Mutating a minibinder against a nucleotidyltransferase

The site on this nucleotidyltransferase from Candidatus Jorgensenbacteria is a mostly helical surface where small hydrophobic side chains lie among long, charged ones. A binder has to cover the nonpolar patches without stranding the neighboring charges away from water. All structures and binding effects here were computed, not measured, and may be mistaken.

Target sequence: MLCQAYLIRIKNHWRVLKEVMAVEPTPINKDSAIQRFELTYELAWKSTKAYLLREKDVIAPTPRDSFLEAFRARIIKDNPGWIKMGRDRNITSHTYDENIADKVYENIKGYIVLFEELKNAIEK

Starting binder, 93 residues: SEEEELLEEYAEEAIEDFEDILENSPKEVVAYYFEDFDVKELVSTYFKSKKVFKKFIKKLKKLAKKYGKYGKLIKKFIKKVIKAYKKYKKKKQ

This is the structural model for those sequences.
């Protein structure tokens, strides 16, 4: 139930993130994309945490632990992007620097692939 | 019950997601989100209780009023959810 609720939300935010990355990259649209990424990241680690507890009886209290334990359980592949997206999520919530925002925006394309991997693994 | 309270909390989180999409997304992305939304999955996951369903619909109607430029879109979505709920309740009998 909790895992299914998170799965619905991550699937929808992942769909929206792909769509927002396809629109013209104006400053407003880039900001929208970053906000979608932040929410998708939060849902990704929380849905992973719920999945690990329910399906593997593993407790993962932090985002880093959630992705680490997911890798150990063969749910996701070893990819440094999982750690990097956590850093980008933290930076965007504490900074209004346009240069930093642009760099995070450019990184989102790679993160979408990782979110898809996770979504597909949890869905099965 | 505890399950009903949890489902109510999850439905609240879904409403927060809808509001965030409405507030912070390009209009074409908003339209895509609501038009492509899997209402059957939503209903079967959240609406085991008629109380939770009624509260959810009430909040969607508030969103339609708050975000008037999307009012027709949200009202269309509400109709889809209601239709899916009626089908879901019928099959569970």
């Amino acid at each position: 139930m909790l895992c299914q609720a998170y799965l619905i939300r991550i699937k929808n935010h992942w769909r929206v993130l792909k769509e927002v990355m396809a629109v013209e990259p104006t400053p407003i649209n880039k900001d929208s994309a970053i906000q979608r990424f932040e929410l998708t990241y939060e849902l990704a680690w929380k849905s992973t945490k719920a999945y690990l507890l329910r399906e593997k009886d593993v407790i993962a209290p932090t985002p880093r632990d959630s992705f680490l334990e997911a890798f150990r359980a063969r749910i996701i592949k070893d990819n440094p992007g999982w750690i990097k997206m956590g850093r980008d999520r933290n930076i965007t919530s504490h900074t209004y620097d346009e240069n930093i925002a642009d760099k995070v925006y450019e990184n989102i394309k790679g993160y979408i692939v990782l979110f898809e991997e996770l979504k597909n693994a949890i869905e099965k | 019950s505890e399950e009903e309270e949890l489902l109510e909390e999850y439905a609240e989180e879904a409403i927060e997601d809808f509001e965030d999409i409405l507030e912070n997304s390009p209009k074409e992305v908003v339209a895509y989100y609501f038009e492509d939304f899997d209402v059957k999955e939503l209903v079967s996951t959240y609406f085991k209780s008629k109380k939770v369903f009624k509260k959810f619909i009430k909040k969607l109607k508030k969103l339609a009023k708050k975000y008037g430029k999307y009012g027709k879109l949200i009202k269309k979505f509400i109709k889809k959810v209601i239709k899916a709920y009626k089908k879901y309740k019928k099959k569970k009998q």

Each step mutated the reference, meaning the best design so far, and was compared with it. Residues belong to the binder unless marked as the target's.

Step 1 changed I to M at position 21 and Y to E at position 33, and predicted affinity decreased sharply. I21 in helix 1 had rested against target V16 and R36, and Y33 in helix 2 against target N12 and V16. The mutant could not be placed reliably on the target, so neither mutation could be singled out.

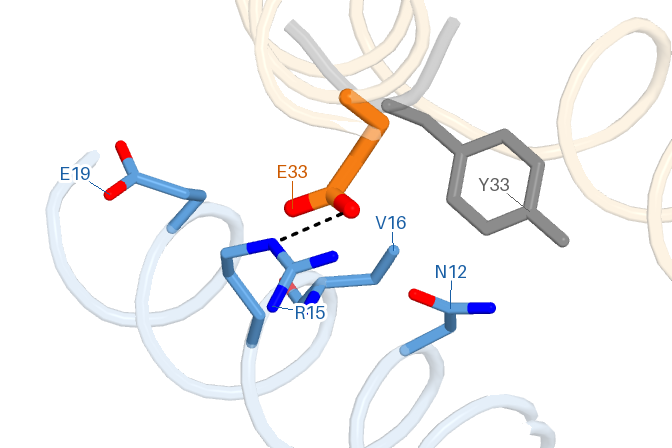
Y33E beside target N12, R15, V16 and E19, with the old side chain gray, the new one orange and target residues blue. Dashes in these pictures mark polar contacts in a single prediction; a bond that most other predictions lack is treated as absent in the text.

Step 2, A to L at position 14 in helix 1, gave a predicted gain and became the reference. Alanine had made no steady target contact, and leucine only grazed target R9. Elsewhere, I21 reached target H13, F37 reached target I8, and Y46 hydrogen-bonded to the backbone of target A5, although D36 lost its salt bridge to target R15. The larger side chain may have acted by adjusting the binder's own packing.

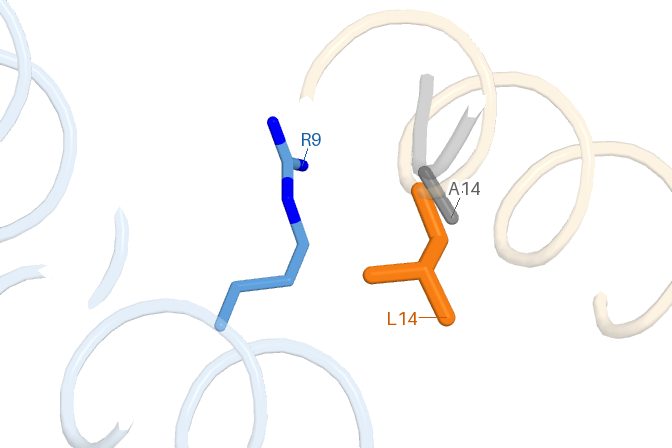
A14L beside target R9.

In step 3, T to K at position 45 in helix 3 was computed to be unfavorable. Both residues lay against target Q4 and I8. The D36 salt bridge returned, but F37 left target I8. A long, charged side chain probably suited this partly nonpolar spot poorly.

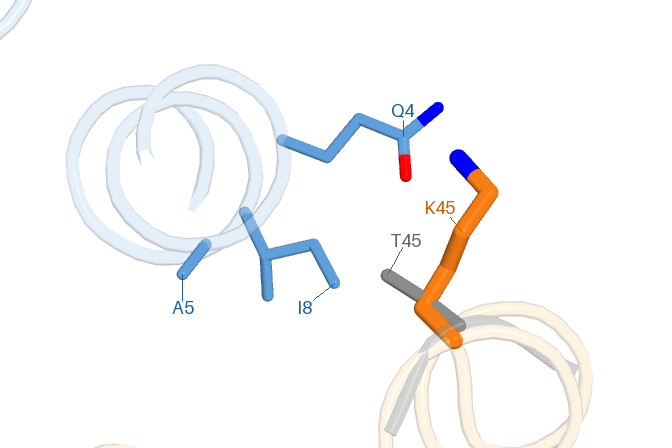
T45K beside target Q4, A5 and I8.

Step 4 changed V to R at position 29 in helix 2, for a large predicted loss. Arginine kept valine's contact with target V20 and added target V16, while N24 lost its backbone hydrogen bond to target S32. Placing a charge against these valines was likely costly.

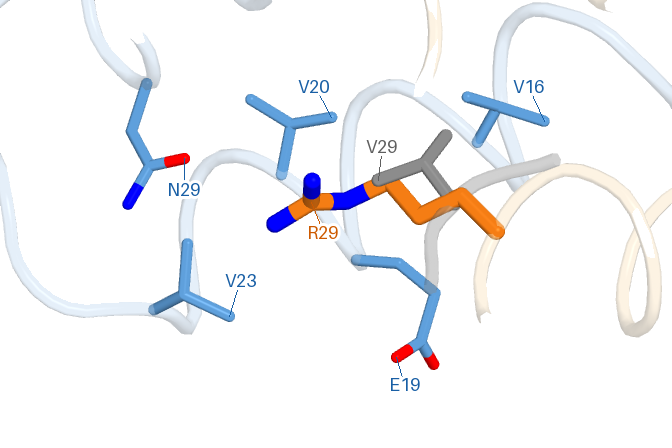
V29R among target V16, E19, V20, V23 and N29.

Step 5 combined E to Q at position 28 with T to V at position 45. The design was predicted to bind better, and both mutations were carried forward. Q28 in helix 2 touched target V23 as glutamate had. V45, with a methyl in place of threonine's hydroxyl, added target A5 to its contacts with target Q4 and I8. D20 also reached target L39, and the D36 salt bridge re-formed. This step alone could not divide the credit.

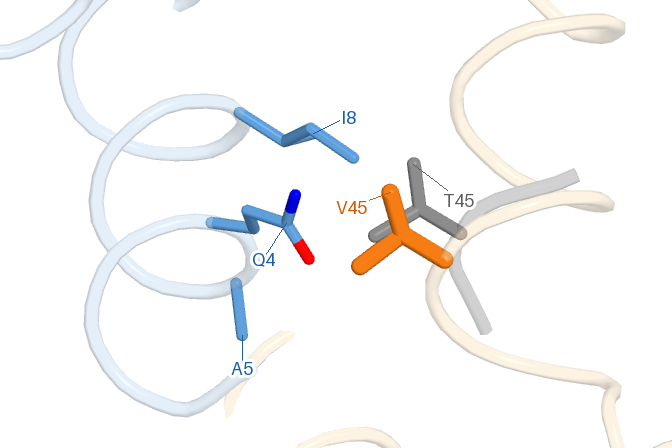
T45V beside target Q4, A5 and I8.

With E to M at position 41 in step 6, predicted affinity decreased steeply. Methionine still touched target I8 from helix 3 but could not replace glutamate's salt bridge to target K11, the likely cause. F37 also lost target I8.

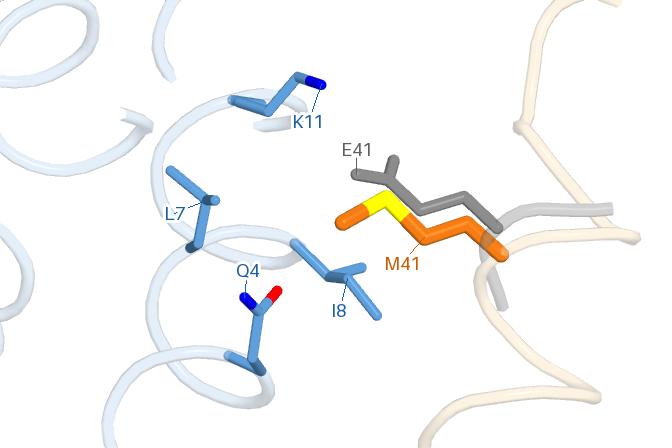
E41M beside target Q4, L7, I8 and K11.

Step 7 paired D to E at position 20 with V to L at position 45 and was predicted to be harmful. E20 in helix 1 kept the salt bridge to target R36 and added a hydrogen bond to target Q35. L45 lost target A5, and F37 lost target I8. Leucine may have been too bulky, but it was not tested alone.

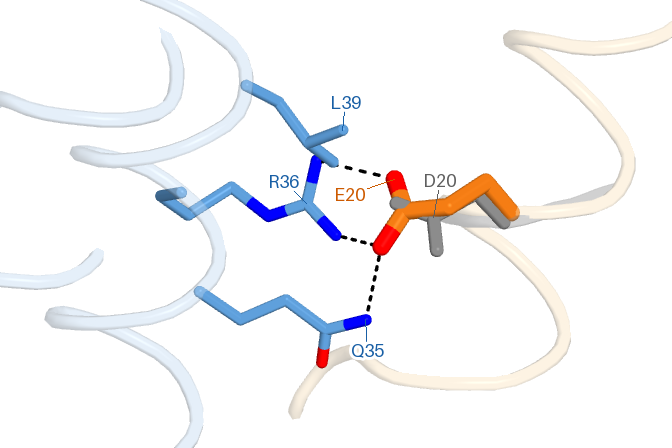
D20E beside target Q35, R36 and L39.

Step 8, F to L at position 37 in the loop after helix 2, brought a predicted loss. Phenylalanine had spanned target I8 and N12, whereas leucine reached only N12, and Y33 lost a backbone hydrogen bond to target R15. The ring's extra reach seemed to matter.

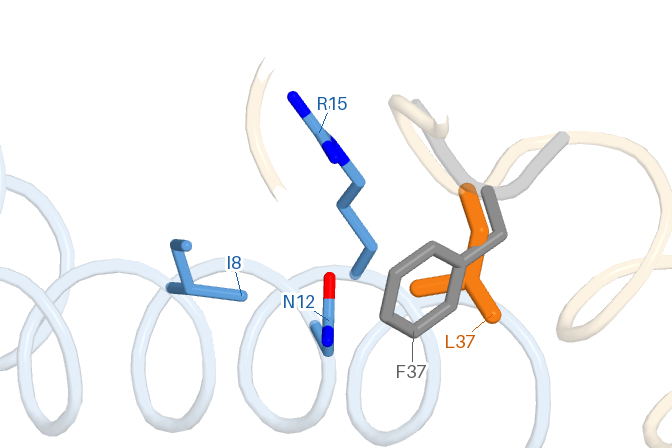
F37L beside target I8, N12 and R15.

D to S at position 17, in step 9, was computed to be strongly unfavorable. Serine kept the hydrogen bond from helix 1 to target H13 but gave up both the packing against it and the salt bridge to target R9. New contacts near the target's N-terminus apparently could not compensate.

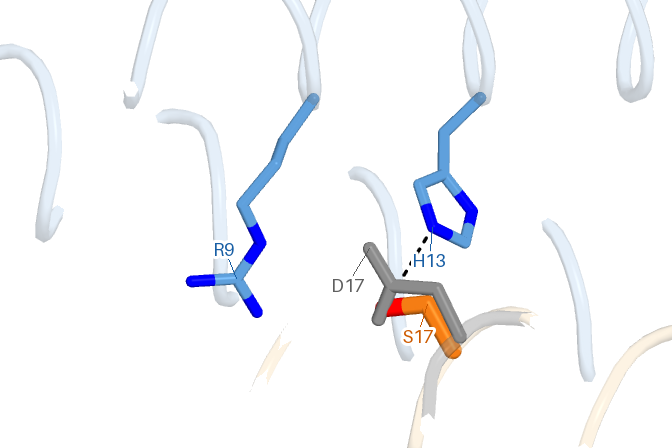
D17S beside target R9 and H13.

Step 10 changed P to M at position 26 and Y to F at position 46, and the design was predicted to bind worse. In the loop after helix 1, methionine kept proline's contact with target V23 but lost target V20. F46 in helix 3 stayed against target A5 and I8 but lacked the hydroxyl that had bonded to the A5 backbone. N24 also lost its bond to target S32. Either mutation could have been responsible.

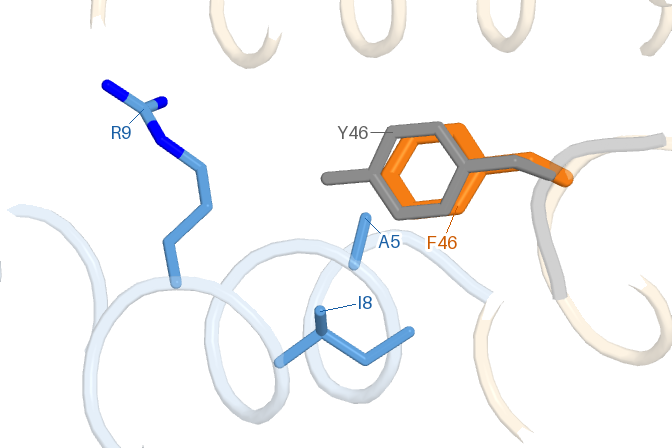
Y46F beside target A5, I8 and R9.

Step 11 changed V back to T at position 45, and predicted affinity decreased. Threonine held target Q4 and I8 but not A5, and the D36 salt bridge disappeared. Because Q28 remained, this isolated a benefit of valine, probably its fully nonpolar surface.

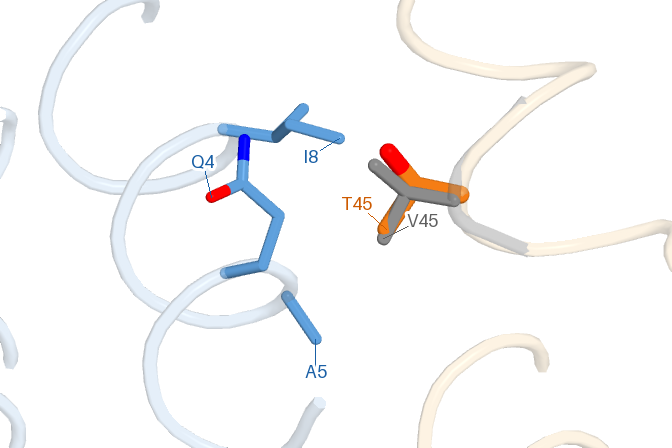
V45T beside target Q4, A5 and I8.

Step 12, Y to V at position 32 in helix 2, was predicted to be helpful and gave the next reference. Valine kept the backbone hydrogen bond to target R15 and the contact with target E19, but no longer lay against R15. V29 gained target V16 and I21 regained target H13, while D20 lost target L39 and the D36 salt bridge broke. Removing the ring may have let the helix settle differently, though the contacts gave no clear answer.

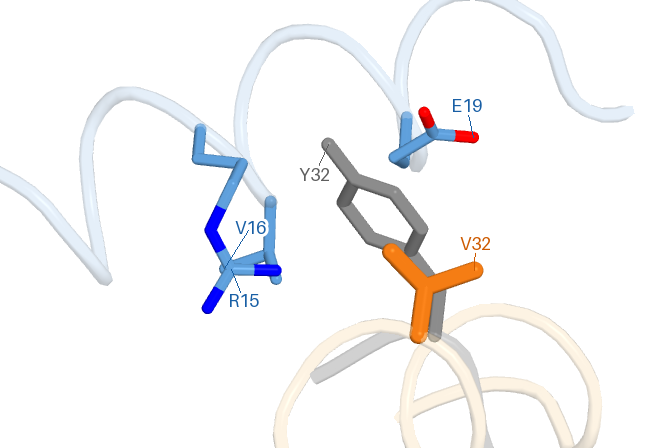
Y32V beside target R15, V16 and E19.

In step 13, L to V at position 42 in helix 3 produced a large predicted loss. Both side chains merely brushed target I8, so direct contact explained little. F37 lost target I8, suggesting that leucine had supported the surrounding binder structure.

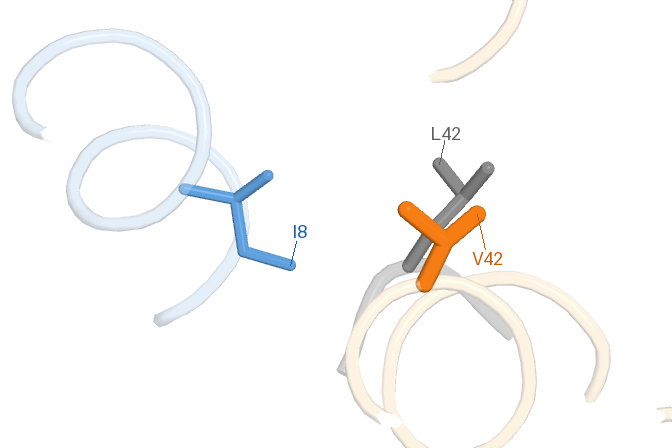
L42V beside target I8.

N to P at position 24, in step 14, was computed to be unfavorable. Proline still touched target Q35, but the backbone hydrogen bond to target S32 vanished, and D20 traded its salt bridge with target R36 for a backbone hydrogen bond. Proline may have distorted the end of helix 1.

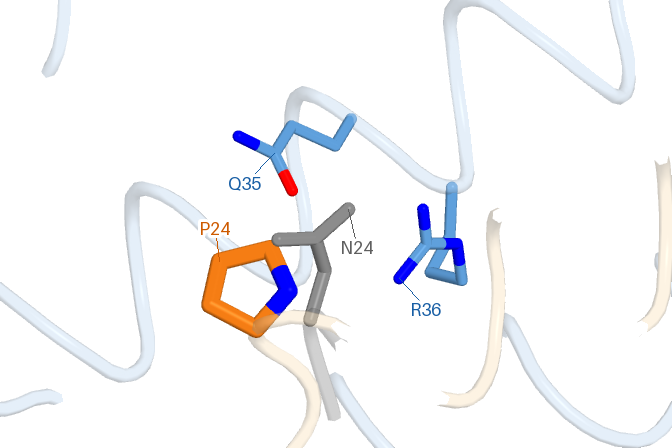
N24P beside target Q35 and R36.

Step 15, K to P at position 27, left predicted affinity essentially unchanged, and the reference stood. Neither residue made steady target contact. This position began helix 2, where proline is generally tolerated.

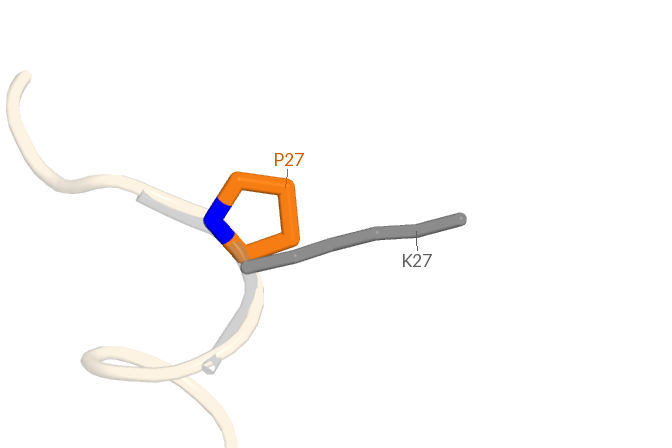
K27P, with no target residue close enough to draw.

Step 16 changed S to Y at position 25 and F to W at position 37, and was predicted to be very harmful. Serine, in the loop after helix 1, had only skimmed target S32 and R36. Tyrosine lay against both and target V20, hydrogen-bonding to R36 and the S32 backbone. W37 kept target I8 and N12. However, N24 lost target Q35 and P26 lost target V20, so one or both larger rings may have crowded the interface.

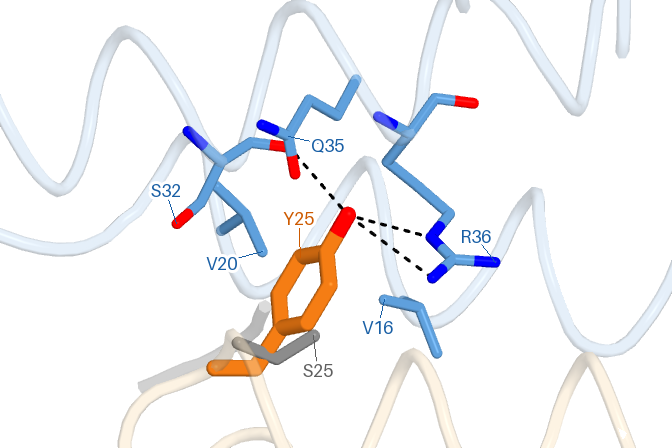
S25Y among target V16, V20, S32, Q35 and R36.

Step 17 combined V to A at position 29 with Y to F at position 46, and the design was predicted to bind far worse. Alanine kept target E19 but lost target V16 and V20, and F46 made no steady target contact. E3 and L7 also left target M1, suggesting a wider shift that could not be assigned to either mutation.

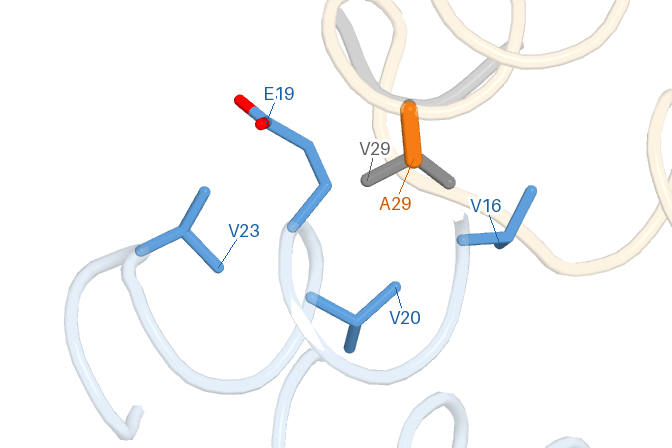
V29A beside target V16, E19, V20 and V23.

The best design was the reference from step 12, carrying A14L, E28Q, Y32V and T45V. It had a confidently modelled interface and was predicted to bind far better than the start.

Final sequence: SEEEELLEEYAEELIEDFEDILENSPKQVVAVYFEDFDVKELVSVYFKSKKVFKKFIKKLKKLAKKYGKYGKLIKKFIKKVIKAYKKYKKKKQ

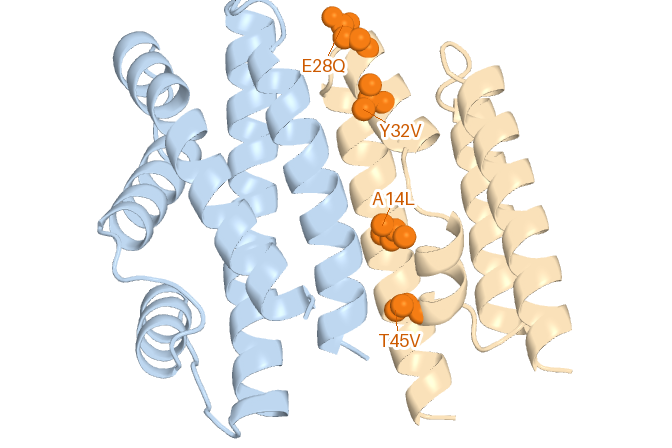
The final complex, with the target pale blue, the binder pale orange and side chains that differ from the start as orange spheres.

Overall, the predictions favored acidic residues at binder positions 17 and 41, facing target R9 and K11, and well-fitted nonpolar residues between the charges: valine at 29 against target V16 and V20, and phenylalanine at 37 and valine at 45 against target I8. They preferred valine to tyrosine at 32, asparagine to proline at 24, and leucine at 14 and 42 despite little direct contact. D20, I21, P26, Y33 and Y46 also carried the modelled interface, but were only mutated in pairs, and Q28 had no demonstrated benefit of its own. The predictions disfavored removing the salt bridges at 17 and 41, putting positive charges at 29 or 45, and shrinking 37 or 42. Added contacts alone did not ensure a predicted gain.